The surface that the nanobody covered on large ribosomal subunit protein eL20, from Nanoarchaeota, was formed by helices near the end of the chain, neighbouring strands and the loops at both termini.

The target sequence was: MEVKIYRVTGRINKVKIVHASKRKEGVITKRKIIYNFSKEVLGLNEKEVKERILSLFGSVYKVKRNNISIQEIKEIKNEDVTDQKLRKFLEMLKNGQL

The starting nanobody was: QVQLQESGGGLVQAGGSLRLSCAVSGITASTYNMYWYRQAPGKQRELVAIILPFGLKLYADSAKGRFTISRDNTKNTVYLQMDNLKPEDTAVYYCNARRRGESYWGQGTQVTVSS

A model of the two together, with the target as the first chain:
């Protein structure tokens, strides 16, 4: 079993409350906001990575799973990593600093 | 006493295959970052492959697609499978075990690839 680097991209739907008018108290307008996300994670396969991302957004950001849309899960090479913490970790490994 | 002993080197024709072994004693290899390096005459030692305790594998560009690092925890042994060998792969290959504050080297095994 081999751990790989994955890039997961997708969208999160959120509803925000926006006051519509200052002349009338209690007027509430709801607006749907879409947030794009990209996460780079270590994992065994796409299925495990998908579940990990869904659980992360559910537990940490309190976003229901049906408001999370995964658009792509792609295995990436070390040189394609853009997350700075992960890049530093990989560079330290290659330089024998760990 | 920690010992890393490489084996499996030798003379092979271009296009051939070899499997190197790094037999580890005195430590548990699966708890260390395990490296393969190589050094050709007159050149600096260069990284070939890494395997981490949790199984992440990393390869130098020269090794990608041709070499595979692996570990057998029951034998406390790390392997480097080398396929489609080229004359430029000729070098002494070294195993290295690394963890914070610790570094252990083997004595190396010669790989010679003839054209």
């Amino acid at each position: 079993m081999e751990v790989k680097i994955y890039r997961v991209t997708g969208r999160i739907n959120k509803v925000k409350i926006v006051h519509a008018s200052k002349r009338k108290e209690g007027v509430i307008t709801k607006r749907k906001i879409i947030y794009n996300f990209s996460k780079e994670v270590l994992g065994l396969n796409e299925k495990e990575v998908k579940e990990r991302i869904l659980s992360l957004f559910g537990s940490v950001y309190k976003v229901k799973r049906n408001n999370i849309s995964i658009q792509e899960i792609k295995e990436i090479k070390n040189e394609d990593v853009t997350d700075q913490k992960l890049r530093k970790f990989l560079e330290m490994l290659k330089n024998g600093q760990l | 006493q920690v010992q890393l002993q490489e084996s499996g080197g030798g003379l092979v024709q271009a296009g051939g295959s070899l499997r190197l072994s790094c037999a580890v004693s005195g430590i548990t290899a699966s708890t260390y970052n395990m490296y393969w390096y190589r050094q050709a005459p007159g050149k600096q030692r260069e990284l070939v492959a890494i395997i981490l305790p949790f199984g992440l594998k990393l390869y130098a560009d020269s090794a990608k697609g041709r070499f595979t690092i692996s570990r057998d925890n029951t034998k406390n042994t790390v392997y480097l499978q080398m396929d489609n060998l080229k004359p430029e792969d000729t070098a002494v290959y070294y195993c290295n075990a690394r963890r914070r504050g610790e570094s252990y080297w083997g004595q190396g095994t010669q790989v010679t690839v003839s054209s």

All structures and binding outcomes here were computed, and none was measured. Residues were numbered sequentially along each chain, without an antibody scheme. Each candidate was a single nanobody mutation, compared with the current lead. The first lead was the starting design, which the model could not place reliably on the target.

The first candidate was R99W in CDR3, where the arginine had no dependable contacts. The predicted effect was neutral, and the lead was kept. The pose stayed uncertain, so trading a positive charge for a large aromatic ring had provided no evident anchor.

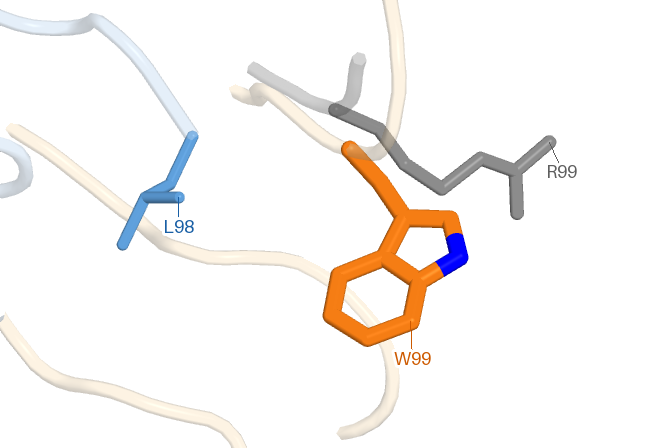
R99W is shown near target L98, with the old side chain gray, the new one orange and target residues blue. Here and below, any dashes link polar atoms that lie close in one sampled model; some don't hold up in repeat predictions, and the text doesn't count them.

L58S replaced a CDR2 leucine whose partners were still unknown. This candidate was predicted to bind more weakly. It also lacked a settled pose, so the loss of useful hydrophobic surface was only a tentative explanation.

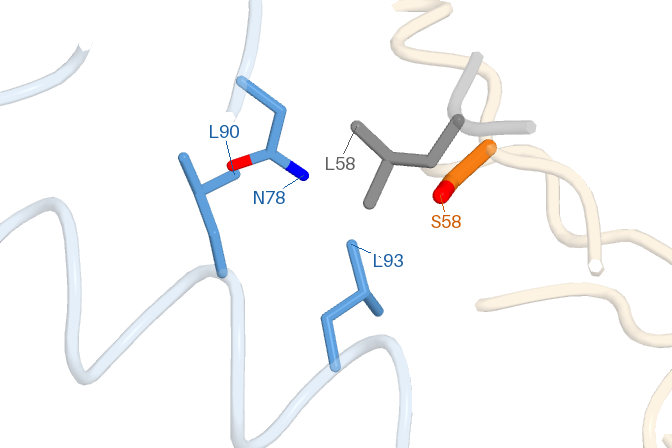
L58S is shown with target N78, L90 and L93.

In CDR1, N33S shortened an asparagine that could not yet be assigned any contacts. The predicted effect was negative. Serine kept the position polar while removing the amide, but the placement was too uncertain to show why that mattered.

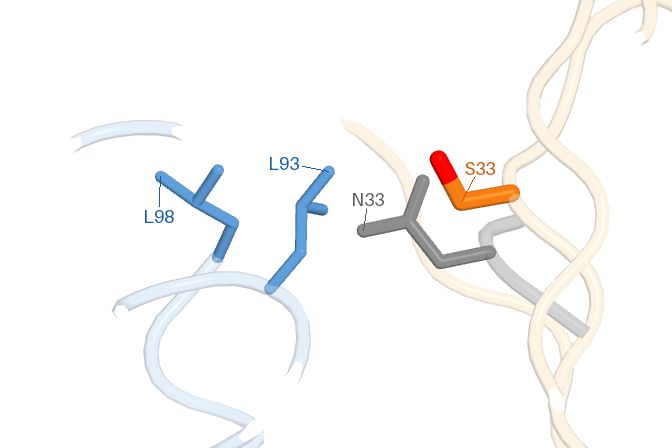
N33S is shown with target L93 and L98.

L52F put an aromatic ring in place of another CDR2 leucine with no established partners. By the model, the candidate was less likely to bind. No reliable pose emerged, and the extra bulk may have been hard to accommodate.

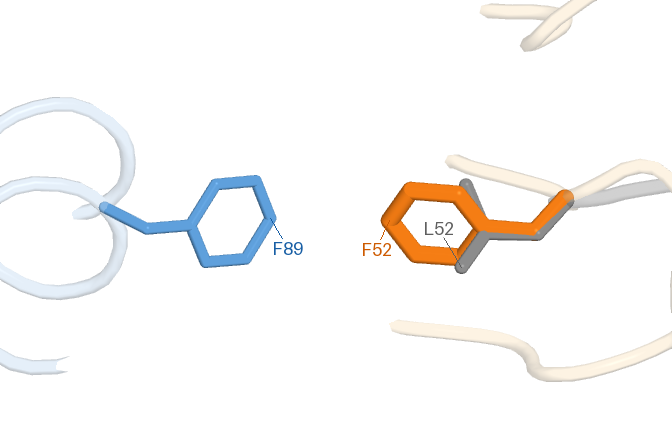
L52F is shown with target F89, with the old binder laid onto the new pose.

F54V exchanged a CDR2 phenylalanine, likewise without defined contacts, for a small branched side chain. The predicted effect was positive, and this became the current lead. The nanobody now had a credible pose, with its V54 grazing target V3 and L42. Since valine touched so little, the gain probably came from removing a ring that had hindered the loop's approach.

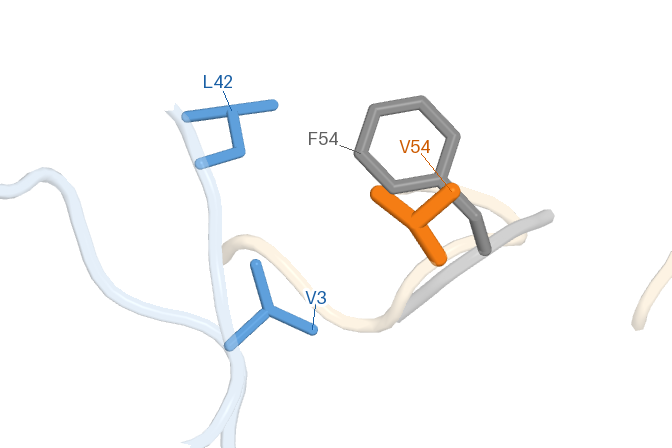
F54V is shown with target V3 and L42.

Next came P53R, at a CDR2 proline that made no consistent contact with the target. The candidate was predicted to bind far more weakly and was dropped. The pose became uncertain again. Lost contacts could not account for this, although proline's rigidity may have helped this version of the loop hold its shape.

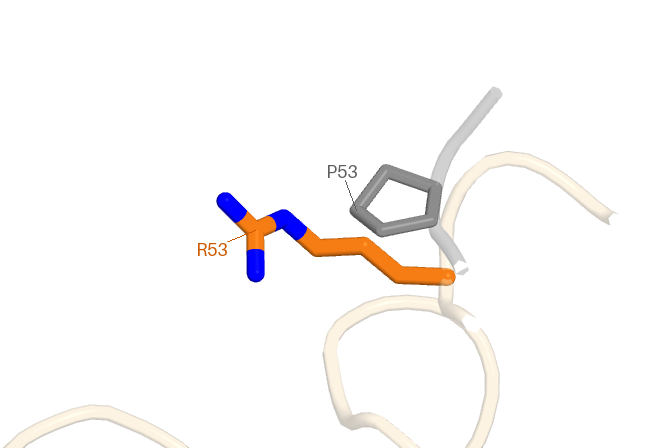
P53R is shown with no target residue close enough to be drawn.

L58W enlarged a leucine that, in the current lead, rested against target N78, L90 and L93. Weaker binding was predicted, and the model could no longer settle on a placement. With serine also disfavored earlier, this helical patch appeared to suit a hydrophobic side chain of moderate size.

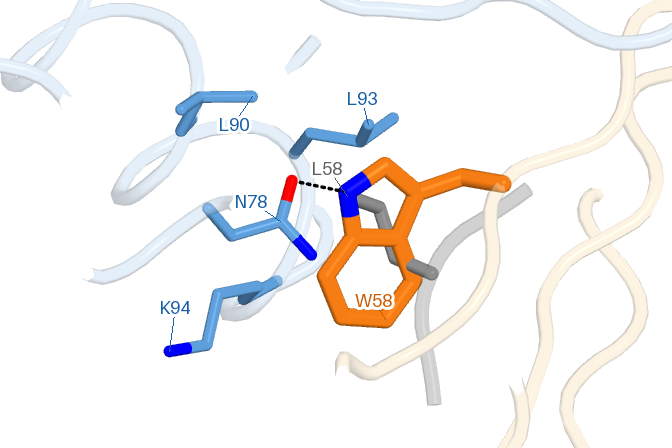
L58W is shown with target N78, L90, L93 and K94.

L52A trimmed the leucine that lay against target F89 and L93. This candidate was predicted to bind more tightly and took over as the lead. Alanine kept only the L93 contact, and the interface shifted around it. Binder R100 gained a backbone-to-backbone hydrogen bond with target L98, while binder D61 came near the similarly charged target E79. Binder L47 lost target K94, and binder R98 lost target L98. A smaller side chain probably let the nanobody seat better, which also fitted the earlier result with phenylalanine.

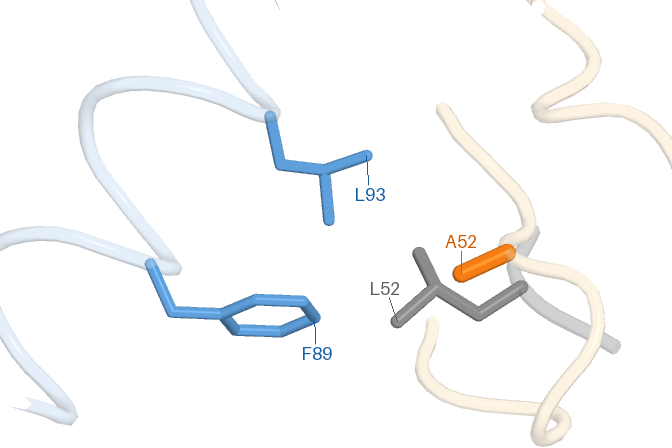
L52A is shown with target F89 and L93.

Y35L changed a CDR1 tyrosine that hydrogen-bonded to the backbone of target L93 and leaned on target G96. The predicted effect was strongly negative. Leucine made no lasting contact, and binder R98 lost its hydrogen bond to the G96 backbone. Tyrosine's reach and hydroxyl seemed important here, since backbone carbonyls near a helix end often need a donor, which a leucine side chain cannot supply.

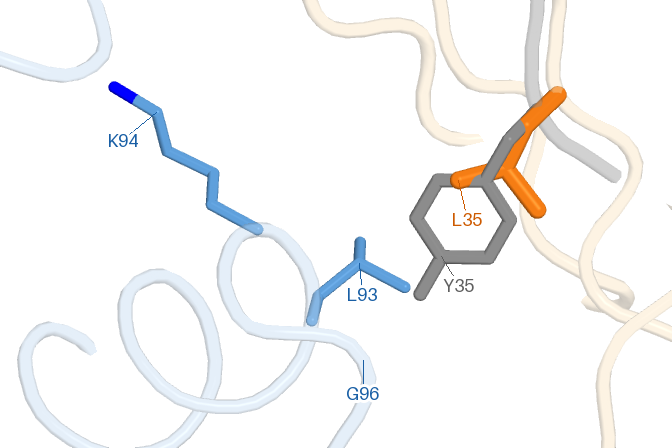
Y35L is shown with target L93, K94 and G96.

P53R was tried again, now beside A52, with the proline still making no regular contact. By the model, the candidate was more likely to bind, and it became the current lead. Arginine found no steady partner either, so the contacts did not explain the gain. The two tests differed only by L52A, suggesting that the neighbouring side chain determined whether the loop benefited from losing its proline.

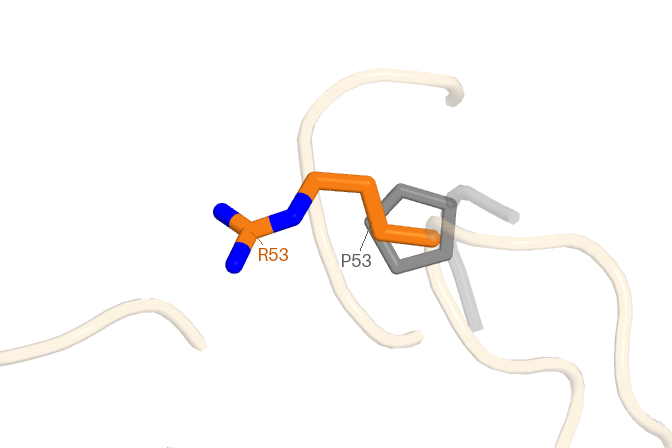
P53R is shown on the A52 design, with no target residue near enough to be drawn.

I50G removed the CDR2 side chain that sat against target L93 and K94. Much weaker binding was predicted. Glycine held no stable contact, and binder L58 lost touch with target N78. The isoleucine had probably supplied a nonpolar surface for the target leucine and the hydrocarbon stem of the lysine, and glycine may also have loosened the strand.

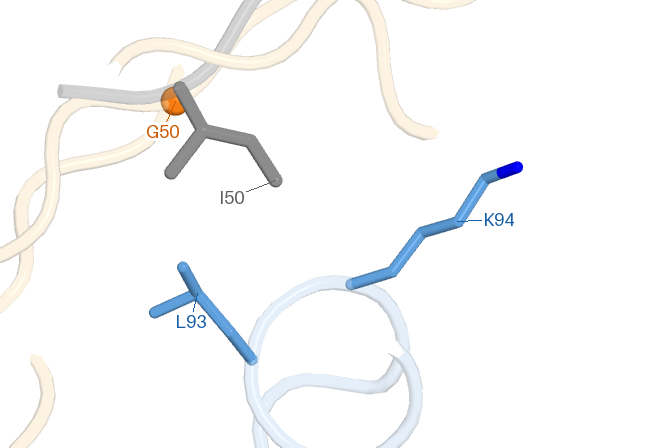
I50G is shown with target L93 and K94.

N33E introduced a negative charge where the asparagine now lay against target L93. The model rated this candidate far less likely to bind and could not place it reliably. A longer, charged side chain would be costly to bury beside a leucine. Given the serine result too, asparagine seemed to offer a suitable size without a charge.

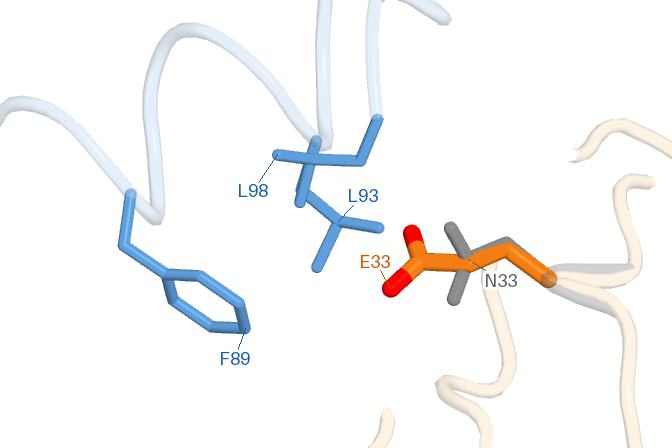
N33E is shown with target F89, L93 and L98, with the variant laid onto the earlier design's pose.

L56W altered the CDR2 leucine nestled among target V3, I5 and L42. The predicted effect was negative by a wide margin. Tryptophan only brushed V3, and the losses spread: binder Y35 left target G96, binder L58 left target N78, and the salt bridge between framework K64 and target E79 broke. The ring was probably too large for this hydrophobic patch and displaced the nanobody.

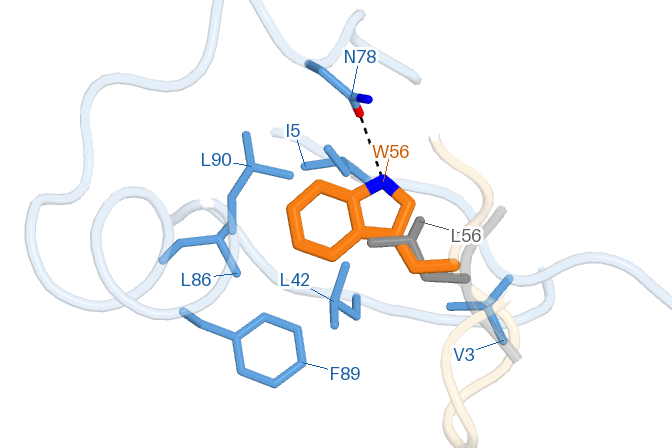
L56W is shown with target V3, I5, L42, N78, L86, F89 and L90.

V54P replaced the valine that lightly touched target V3, L42 and F89. The candidate was predicted to bind much more weakly. Proline kept just a faint contact with V3, although binder G55 gained a backbone hydrogen bond to that residue. Proline's constrained backbone may have bent the loop unfavorably, so compactness alone was apparently insufficient here.

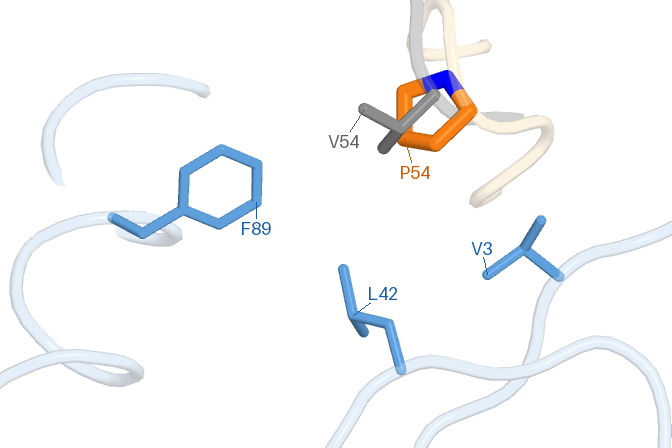
V54P is shown with target V3, L42 and F89.

G55Y added a large side chain to a CDR2 glycine that only skimmed target V3. The predicted effect was negative, and the lead stood. Tyrosine lay against target M1, E2 and V3 and formed a backbone-to-backbone hydrogen bond with V3, so the added contacts did not explain the outcome. The turn may have needed backbone angles that glycine adopts more easily.

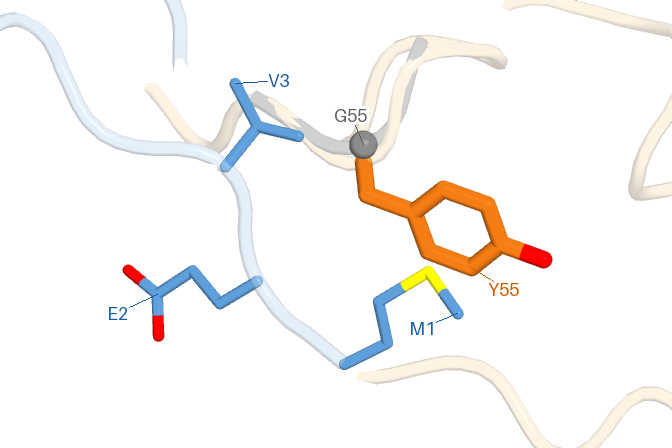
G55Y is shown with target M1, E2 and V3.

I50D placed an acid at the isoleucine contacting target L93 and K94. This candidate was far less likely to bind, by the model, and had no dependable pose. Aspartate can pair with lysine, but no such benefit was evident. As with glycine, the likely problem was lost hydrophobic packing, here compounded by a charge next to the target leucine.

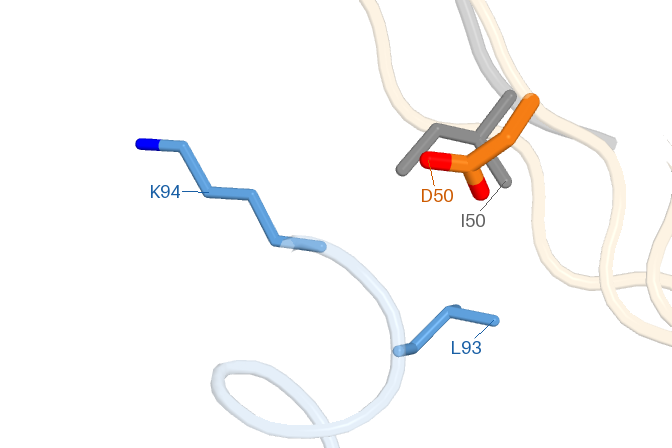
I50D is shown with target L93 and K94.

R98K swapped one positive side chain for another at the CDR3 position touching target G96. Predicted binding was essentially unchanged, and arginine was retained. Lysine made the same contact, suggesting that either long, basic side chain could serve.

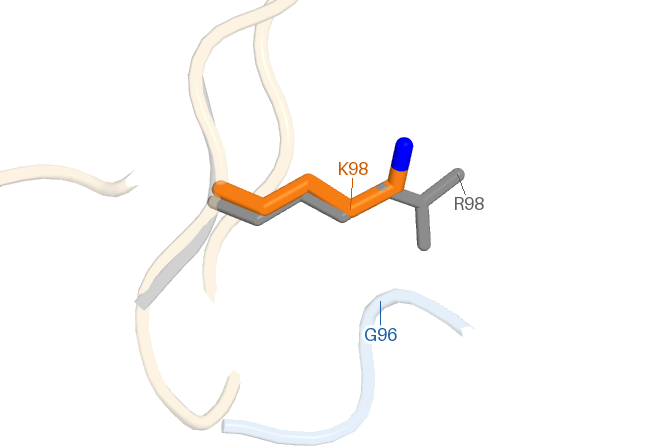
R98K is shown with target G96.

L56M gave a more flexible, unbranched side chain to the position held against target V3, I5 and L42. The candidate was predicted to bind more weakly. Methionine kept V3 and I5, lost L42 and reached target F89 and L90, while binder G55 gained a backbone hydrogen bond with V3. Both replacements tried here had lost L42, so leucine's compact, branched shape probably matched the patch better.

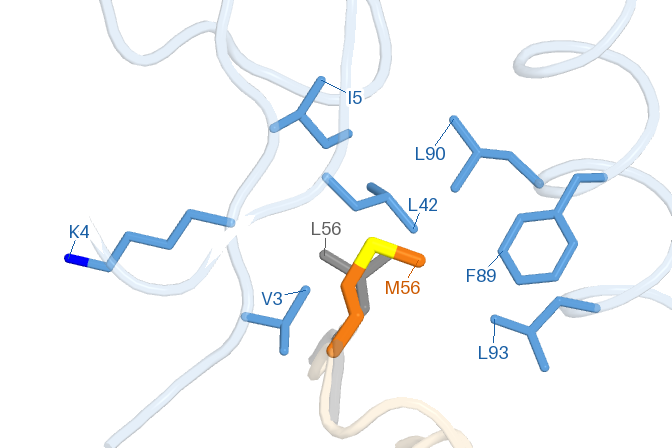
L56M is shown with target V3, K4, I5, L42, F89, L90 and L93.

The best design overall carried F54V, L52A and P53R, all in CDR2. It was predicted to bind far more tightly than the start, and its interface was modelled with confidence.

Its sequence was: QVQLQESGGGLVQAGGSLRLSCAVSGITASTYNMYWYRQAPGKQRELVAIIARVGLKLYADSAKGRFTISRDNTKNTVYLQMDNLKPEDTAVYYCNARRRGESYWGQGTQVTVSS

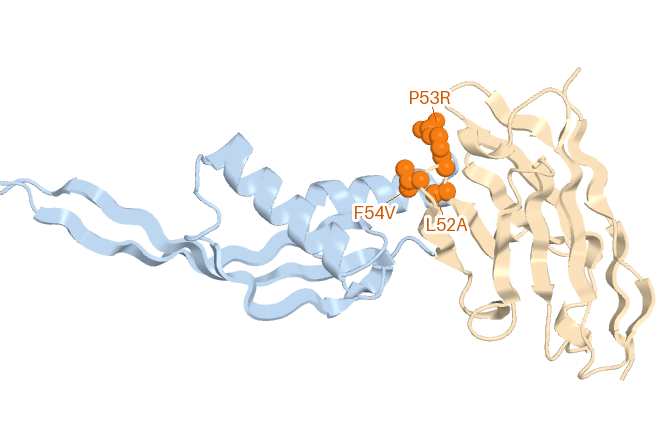
The final complex is shown with the target pale blue, the binder pale orange and the side chains that differ from the start as orange spheres.

The predictions favored a binder built around target L93, which was contacted by binder N33, Y35, I50, A52 and L58. They preferred medium-sized aliphatic side chains at three positions: I50 against target L93 and K94, L58 against target N78, L90, L93 and K94, and L56 against target V3, I5 and L42. They also favored tyrosine at 35, to hydrogen-bond with the target L93 backbone, and neutral asparagine at 33. At the rim, either arginine or lysine at 98 could meet target G96. Binder K57 lay against target E2, K64 formed a salt bridge with target E79, and R100 made a backbone hydrogen bond with target L98, though none of these three was tested by mutation.

Within CDR2, the model favored alanine at 52, valine at 54 and glycine at 55, with arginine at 53 helping only once A52 was present. It disfavored aromatic bulk at 52, 54, 55, 56 and 58, proline at 54, acids at 33 and 50, and cutting back the side chains at 33, 35, 50 and 58. Overall, the predictions favored a compact loop with closely fitting hydrophobic side chains over one that simply touched more of the target.